# Side-chain changes in a minibinder against a glutamine--fructose-6-phosphate aminotransferase SIS domain

A tyrosine, offering both an aromatic ring and a hydroxyl group, sits on a helix at one end of a largely hydrophobic site. The target is the SIS domain of glutamine--fructose-6-phosphate aminotransferase [isomerizing] from Gluconobacter oxydans, and the binder has 65 residues.

Target sequence: MAAVVAQARDVLYLGRGICTPIAFEGALKLKEISYIHAEAYAAGELKHGPISLIDQTVPVVAIAPSTILFDKTLSNLQEAKARGGRILAFTDAEGAKRLEGVAEQVVIMPDVDAFVAPILYAIPVQMLAYEVALLKGTDVDQP

Starting binder: QNDKDEEEYEIRFDFPPSDKEGKDFIRNFLQSDFIKKLAEDLGVSLLLEKDSKDPNVLILTIRKR

Co-folded model of the target and the binder:
Amino acid sequence: MAAVVAQARDVLYLGRGICTPIAFEGALKLKEISYIHAEAYAAGELKHGPISLIDQTVPVVAIAPSTILFDKTLSNLQEAKARGGRILAFTDAEGAKRLEGVAEQVVIMPDVDAFVAPILYAIPVQMLAYEVALLKGTDVDQP
Amino acid sequence: QNDKDEEEYEIRFDFPPSDKEGKDFIRNFLQSDFIKKLAEDLGVSLLLEKDSKDPNVLILTIRKR
């Protein structure tokens, strides 16, 4: 996953509900330590601006647990894939099955209770930025 | 609604000894204002500890308030 992101100039992050702030924090960290143009978007924002920027050079990082919001997130990812976007997802085992044919790469998270899941998902999203910085040789301790 | 002891998770982070930067990165993130805000919104308390026997291990305890 990090290798795909490290080669990109632009990266989109997507999250719905409680995953929206996780997407924003992940995009901010990637921008801060790797100088990649990373932007995060909430669901309804895709159709009028960000989606037009997507092509085969743009990784789309999705925080997509199989919640009641999953179908809407899946629809957004299908639109991004139709534009040529490279879909990289953090999800659970059920979400991974439903993302077959859509996601290029998936990180499967443990199935945990709702009061834990956002914290659990936030961690590897931050590690992605760390791993990208290592690949690009940038300083991960940047403010 | 009053089952205070049933909802606690422990997350163990094992870092290779050669990845001190990765350990520091995650430790700093887990102490960040973002994580504190997220914990407040979820109604949980967080406790971050070093393992007493292995300095390359961090333990995060997540407890429902």

All structures, and all gains and losses described here, are computed rather than measured. Each trial mutates the best binder so far, called the parent, which stays the same unless a replacement is stated.

## Trial 1: D19L + F29H

Binder D19, in a loop, hydrogen-bonds to target Y130, and F29 in helix 1 packs against target A122 and Q126. The variant is predicted to bind far worse and has no reliable pose. Losing the hydrogen bond or making the ring polar could each be responsible.

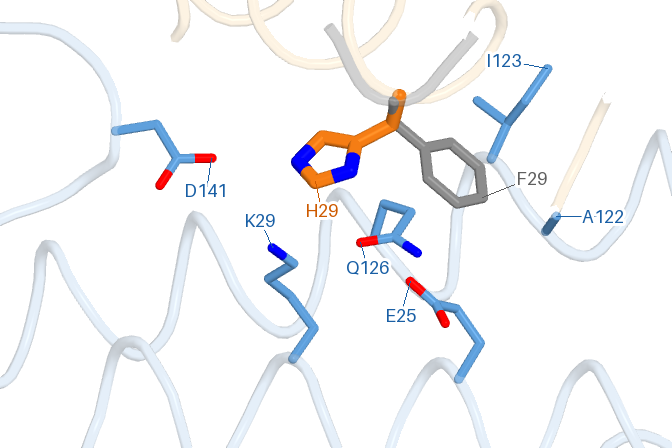
F29H near target A122 and Q126, with the old side chain gray, the new one orange and target residues blue. Only one of the repeated predictions is pictured each time, with dashes for its possible hydrogen bonds; the text follows the consensus of the predictions, so the two can differ.

## Trial 2: E21V + F29S + V44K

Binder E21 in helix 1 rests on target Y130 and V140, F29 on target A122 and Q126, and V44 in strand 2 on target F115. These mutations are expected to reduce affinity sharply. The binder cannot be placed with confidence, perhaps because serine leaves a gap and lysine brings charge to a nonpolar contact.

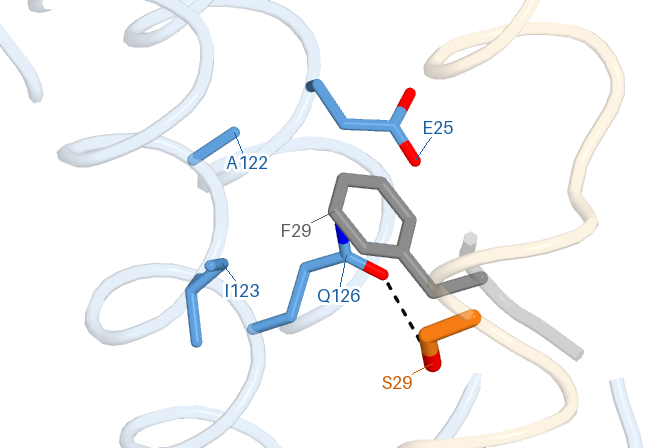
F29S beside target E25, A122, I123 and Q126.

## Trial 3: F25L + F34L

Binder F25 in helix 1 spans target K29, I33, Q126 and Y130, while F34 in helix 2 covers target P21, I22 and E25. The pair is predicted to destabilize the complex. L25 keeps only target Y130, and L34 loses target I22. Leucine probably cannot cover as much surface as the rings do.

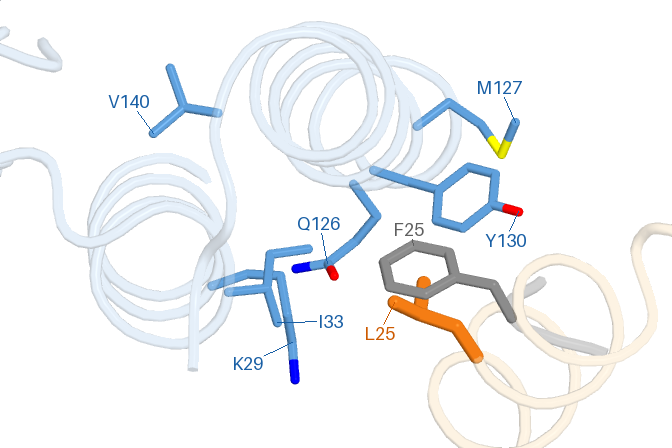
F25L among target K29, I33, Q126 and Y130.

## Trial 4: E7I + F25R + L38F

Binder loop residue E7 touches target F115, F25 lies by target Y130, and L38 in helix 2 meets target I18, P118 and I119. Predicted binding is much worse, with no dependable pose. Arginine may be repelled by target K29, or the larger F38 may crowd its neighbors.

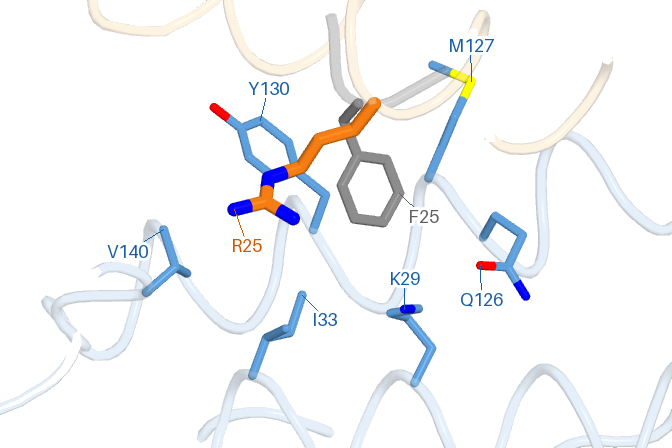
F25R with target K29, I33, Q126 and Y130.

## Trial 5: Y9W + E21T + F29Y

Binder Y9 in strand 1 lies on target V112 and V116, E21 on target Y130 and V140, and F29 on target A122 and Q126. The combination is expected to hurt. Its pose is uncertain, so any cost of the bulkier rings remains conjecture.

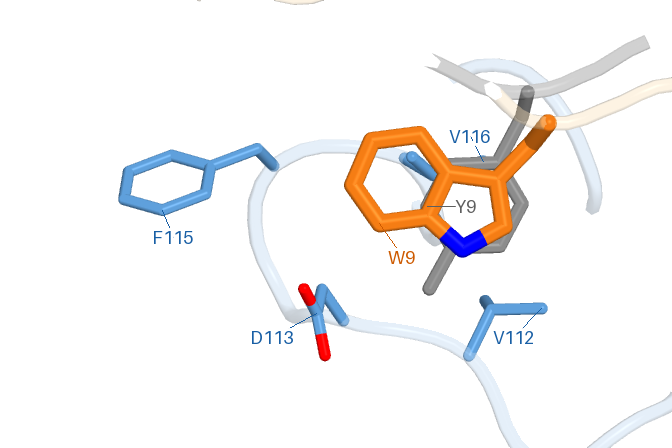
Y9W near target V112, F115 and V116.

## Trial 6: F13L + L42T

Binder F13 in strand 1 contacts target I123, and L42 in helix 2 contacts target P118 and I119. The variant is predicted to bind better and becomes the parent. L13 retains target I123, and T42 sits against target F115 and P118. Binder L38 gains target I22 and L46 gains target I119, although I62 loses target V116. The smaller side chains may let their neighbors settle closer.

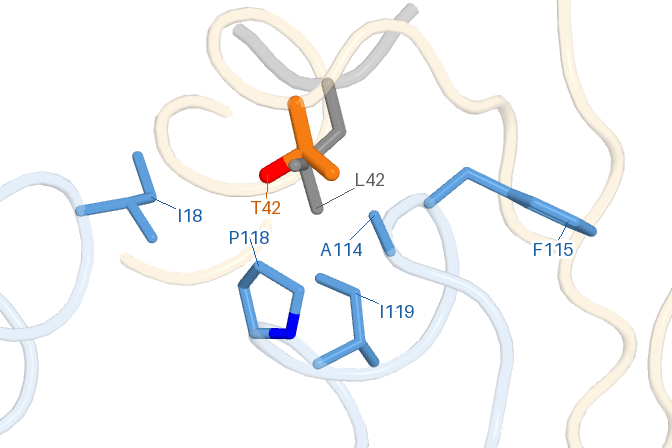
L42T beside target F115, P118 and I119.

## Trial 7: E7M + L60R

Binder E7 rests on target F115, and L60 in strand 3 grazes target I119 and I123. A large drop in affinity is expected, and no credible pose emerges. Arginine is a plausible cause, since burying its charge beside two isoleucines would be costly.

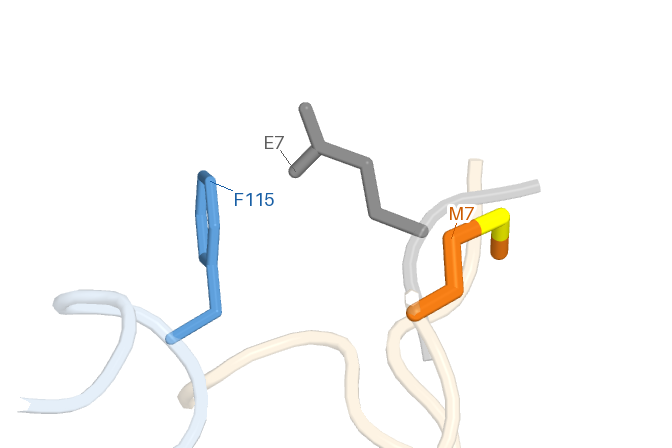
E7M next to target F115.

## Trial 8: E21D + L30H + A39M + K64L

In the binder, E21 touches target Y130, L30 in helix 1 meets target I123, A39 in helix 2 skims target I119, and K64 in strand 3 lies on target F115. The set is predicted to destabilize the complex greatly. Without a trustworthy pose, polar histidine and bulky methionine at the hydrophobic center are only suspects.

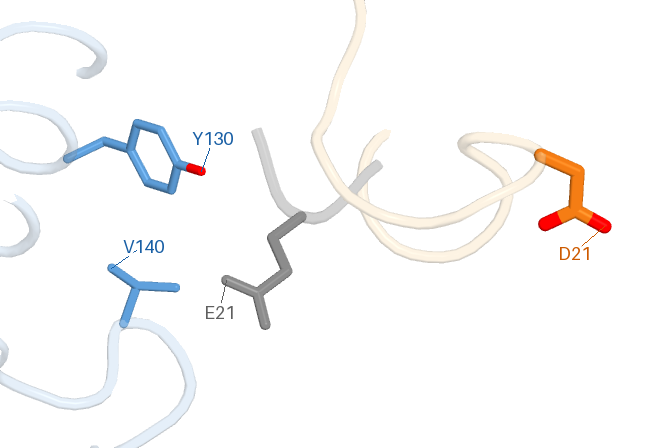
E21D near target Y130 and V140, with the variant overlaid on the parent's pose.

## Trial 9: F34L + K64Y

Binder F34 covers target P21, I22 and E25, and K64 contacts target F115. This pair is predicted to bind worse. Y64 reaches target D113, F115 and V116, and binder Y9 gains a hydrogen bond to the target D113 backbone. However, L34 keeps only target E25, and binder L38 and T42 lose target I18 and P118, respectively. Looser packing along helix 2 may outweigh the gains.

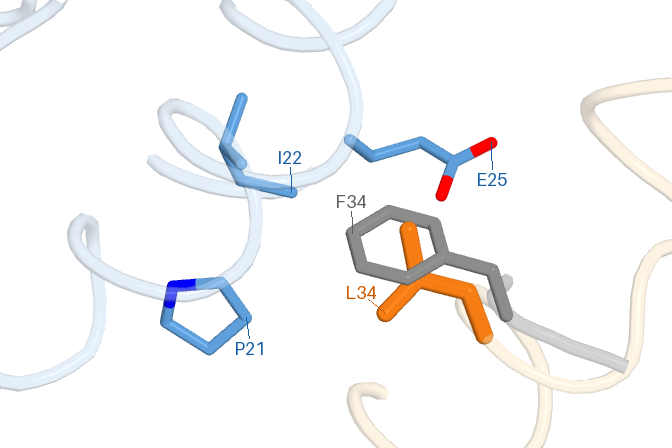
F34L facing target P21, I22 and E25.

## Trial 10: L13Q + E21R + N28D + S45D

Binder L13 contacts target I123 and E21 contacts target Y130, while N28 in helix 1 and S45 in strand 2 have no lasting target partner. The mutations are expected to enhance affinity, and all pass into the parent. Q13 only brushes target I123, which binder I11 now packs against, and both aspartates stay clear. R21 lightly touches target Y130, T138, D139 and V140, so its positive charge may suit this acidic edge.

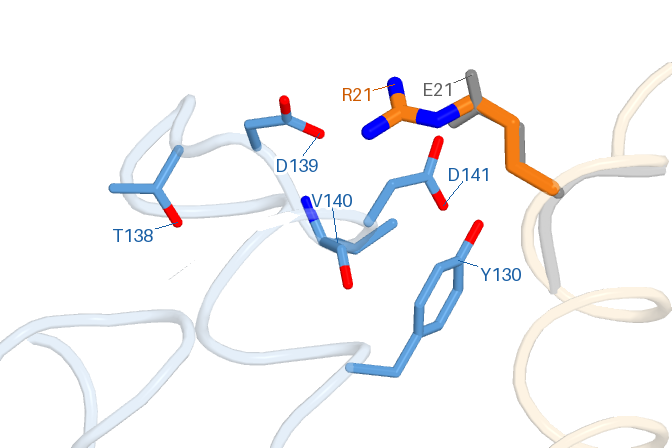
E21R alongside target Y130, D139, V140 and D141.

## Trial 11: F15A + A39T + L46S + I62R

Binder loop residue F15 grazes target M127, and A39 grazes target I119. L46 in strand 2 packs against target I119, and I62 in strand 3 against target F115 and I119. The variant is predicted to bind far worse. The pose shifts, S46 loses contact, and R62 forms a salt bridge with target D113. That ion pair apparently cannot replace the hydrophobic cover over target I119.

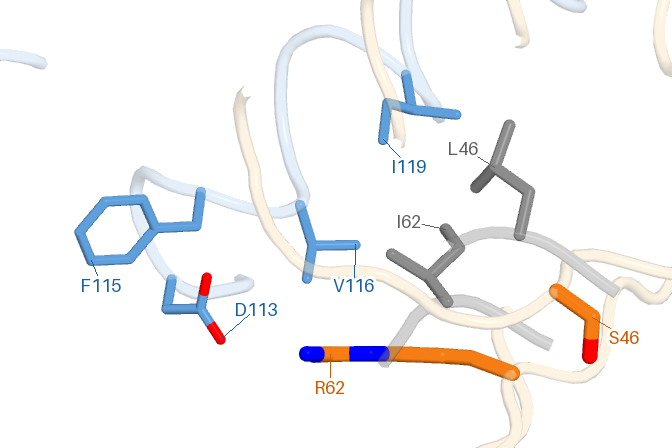
I62R and L46S near target D113, F115, V116 and I119.

## Trial 12: Q1G + E6P + I26M

Binder loop residues Q1 and E6 make no persistent target contact, while I26 in helix 1 lies on target I123 and M127. The set is predicted to stabilize the complex and is carried forward. M26 keeps the same partners, G1 and P6 stay clear, and binder R21 gains a salt bridge to target D139. That bridge, methionine's flexibility or a stiffer loop could contribute.

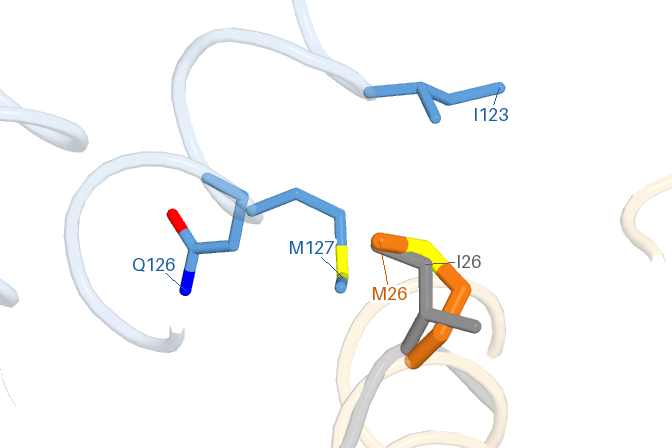
I26M beside target I123, Q126 and M127.

## Trial 13: P6D + E7F + M26A + T42A

Binder P6 lies away from the target, E7 brushes target F115, M26 covers target I123 and M127, and T42 meets target F115 and P118. Together the mutations are expected to hurt badly. F7 gains target P110, V112 and L120, but A26 scarcely reaches target M127 and A42 loses target P118. The alanines probably leave the interface underfilled.

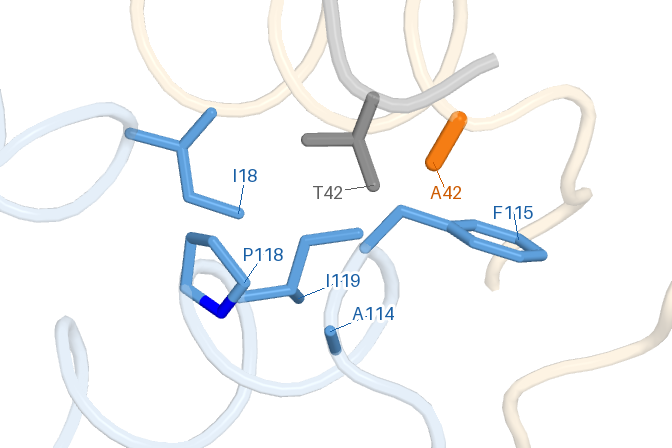
T42A near target F115, P118 and I119.

## Trial 14: F25R + I35A + A39N + L46I

Binder F25 spans target K29, I33, Q126 and Y130. In helix 2, I35 skims target A122 and A39 skims target I119, which binder L46 also contacts. Affinity is expected to fall steeply. N39 and I46 both pack against target I119. R25 keeps target Y130 and forms a salt bridge with target D141, but gives up the ring's other partners. Binder D19 and R21 also lose their polar bonds, suggesting that this end of the interface is disturbed.

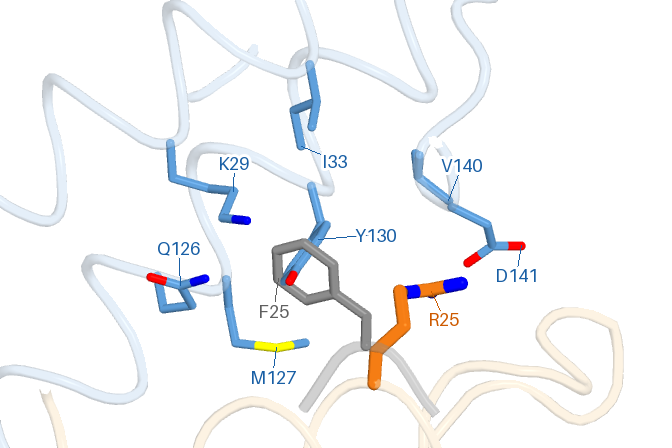
F25R among target K29, I33, Q126, Y130 and D141.

## Trial 15: I11V + G22W + F29L

Binder I11 in strand 1 meets target L120 and I123, the G22 backbone in helix 1 hydrogen-bonds to target Y130, and F29 rests on target A122 and Q126. The complex is predicted to be strongly destabilized, and its pose is unresolved. Tryptophan may block the close approach that glycine allows, though the other mutations also remove packing surface.

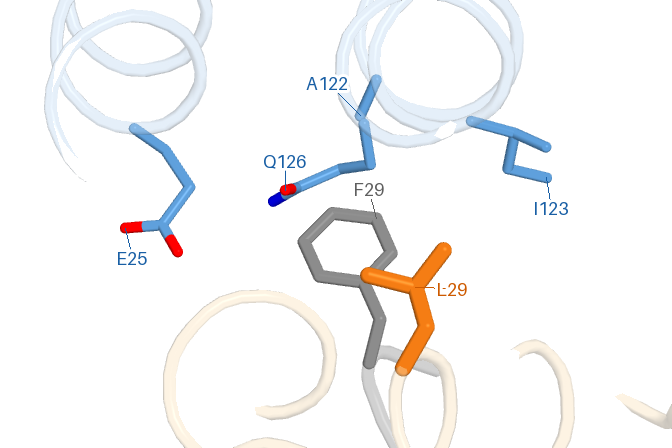
F29L beside target E25, A122, I123 and Q126.

## Trial 16: L30A + D41H + V44L + K64R

Binder L30 contacts target I123, D41 in helix 2 grazes target I18, and both V44 and K64 lie on target F115. The variant is predicted to bind much worse. H41 packs against target I18, but A30 and R64 lose contact, L44 moves to target V116, and binder T42 leaves target F115. Reduced packing around target F115 is one likely cost.

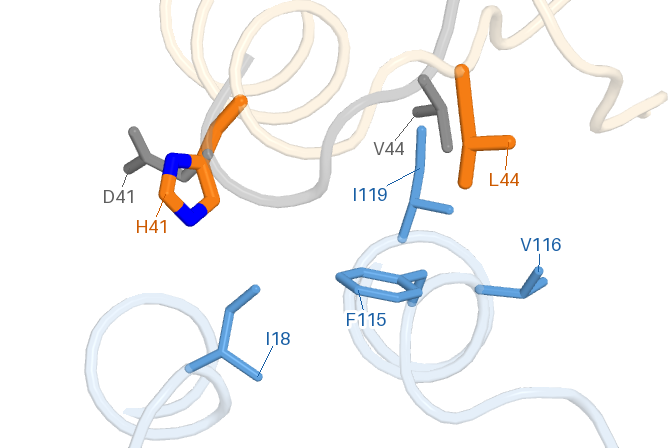
V44L and D41H near target I18, F115 and V116.

## Trial 17: N2P + D14P

Neither binder N2, in a loop, nor D14, in strand 1, has a stable target contact. The pair is expected to help and joins the parent. Neither proline engages the target steadily, so contacts do not explain the gain. A more rigid backbone is one possibility.

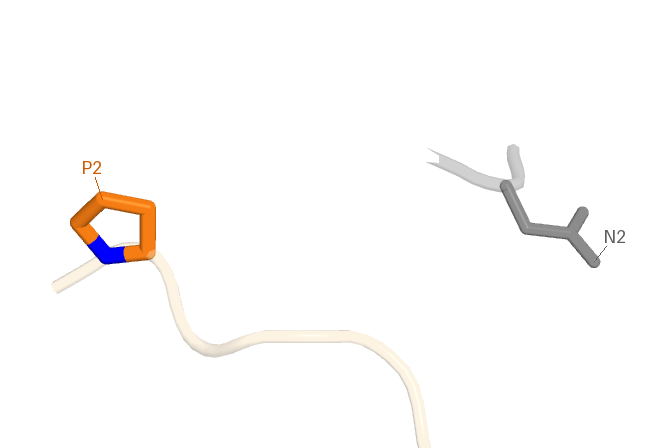
N2P, with the old binder overlaid on the new pose and no target residue close enough to draw.

## Trial 18: Y9W + M26S + F34W + I62V

Binder Y9 lies on target V112 and V116, M26 on target I123 and M127, F34 on target P21, I22 and E25, and I62 on target F115 and I119. A large loss of affinity is expected, and no convincing pose is found. The tryptophans may overfill their sites while serine and valine leave gaps.

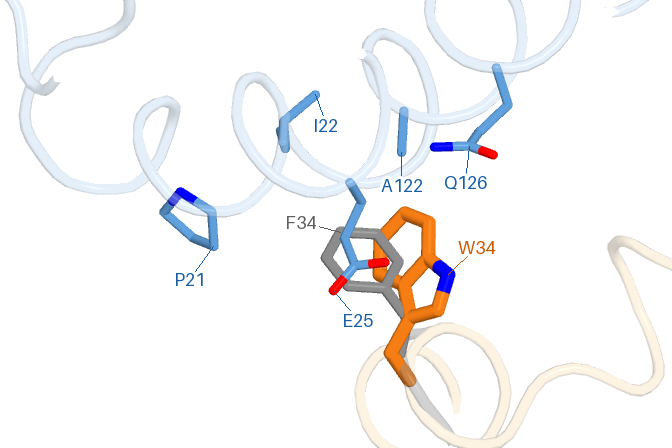
F34W near target P21, I22 and E25.

## The best design

The design from trial 17 is the overall best. It has a confidently modelled interface and is predicted to bind far better than the start. Its net mutations are Q1G + N2P + E6P + F13Q + D14P + E21R + I26M + N28D + L42T + S45D.

Final binder: GPDKDPEEYEIRQPFPPSDKRGKDFMRDFLQSDFIKKLAEDTGVDLLLEKDSKDPNVLILTIRKR

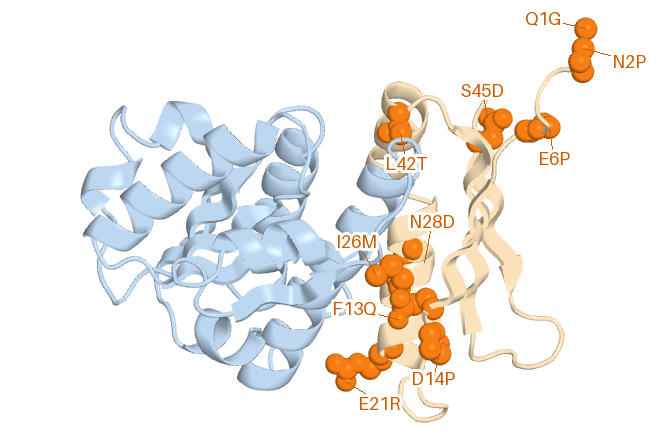
The final complex, with the target pale blue, the binder pale orange and side chains that differ from the start as orange spheres.

## What the predictions favor

Every trial combines mutations, so preferences at single positions are inferences. The predictions favor phenylalanine at binder positions 25, 29 and 34, covering target Y130, A122 and Q126, and P21 and I22, respectively. Every variant that replaces one of these rings is predicted to bind worse.

The hydrophobic stretch from target F115 to M127 is best matched by medium-sized nonpolar side chains: binder I11, M26, L30, L38, V44, L46 and I62. Binder Y9 covers target V112 and V116, while the compact T42 and the long K64 lie against target F115. At target Y130, the predictions favor keeping the hydrogen bonds from binder D19 and the G22 backbone, with R21 near the acidic edge.

Changes to avoid include shrinking central side chains to alanine or serine, introducing tryptophan at existing contacts, and trading hydrophobic packing for a salt bridge. Positions outside the interface appear more accommodating, and the best design carries prolines or aspartates at several of them.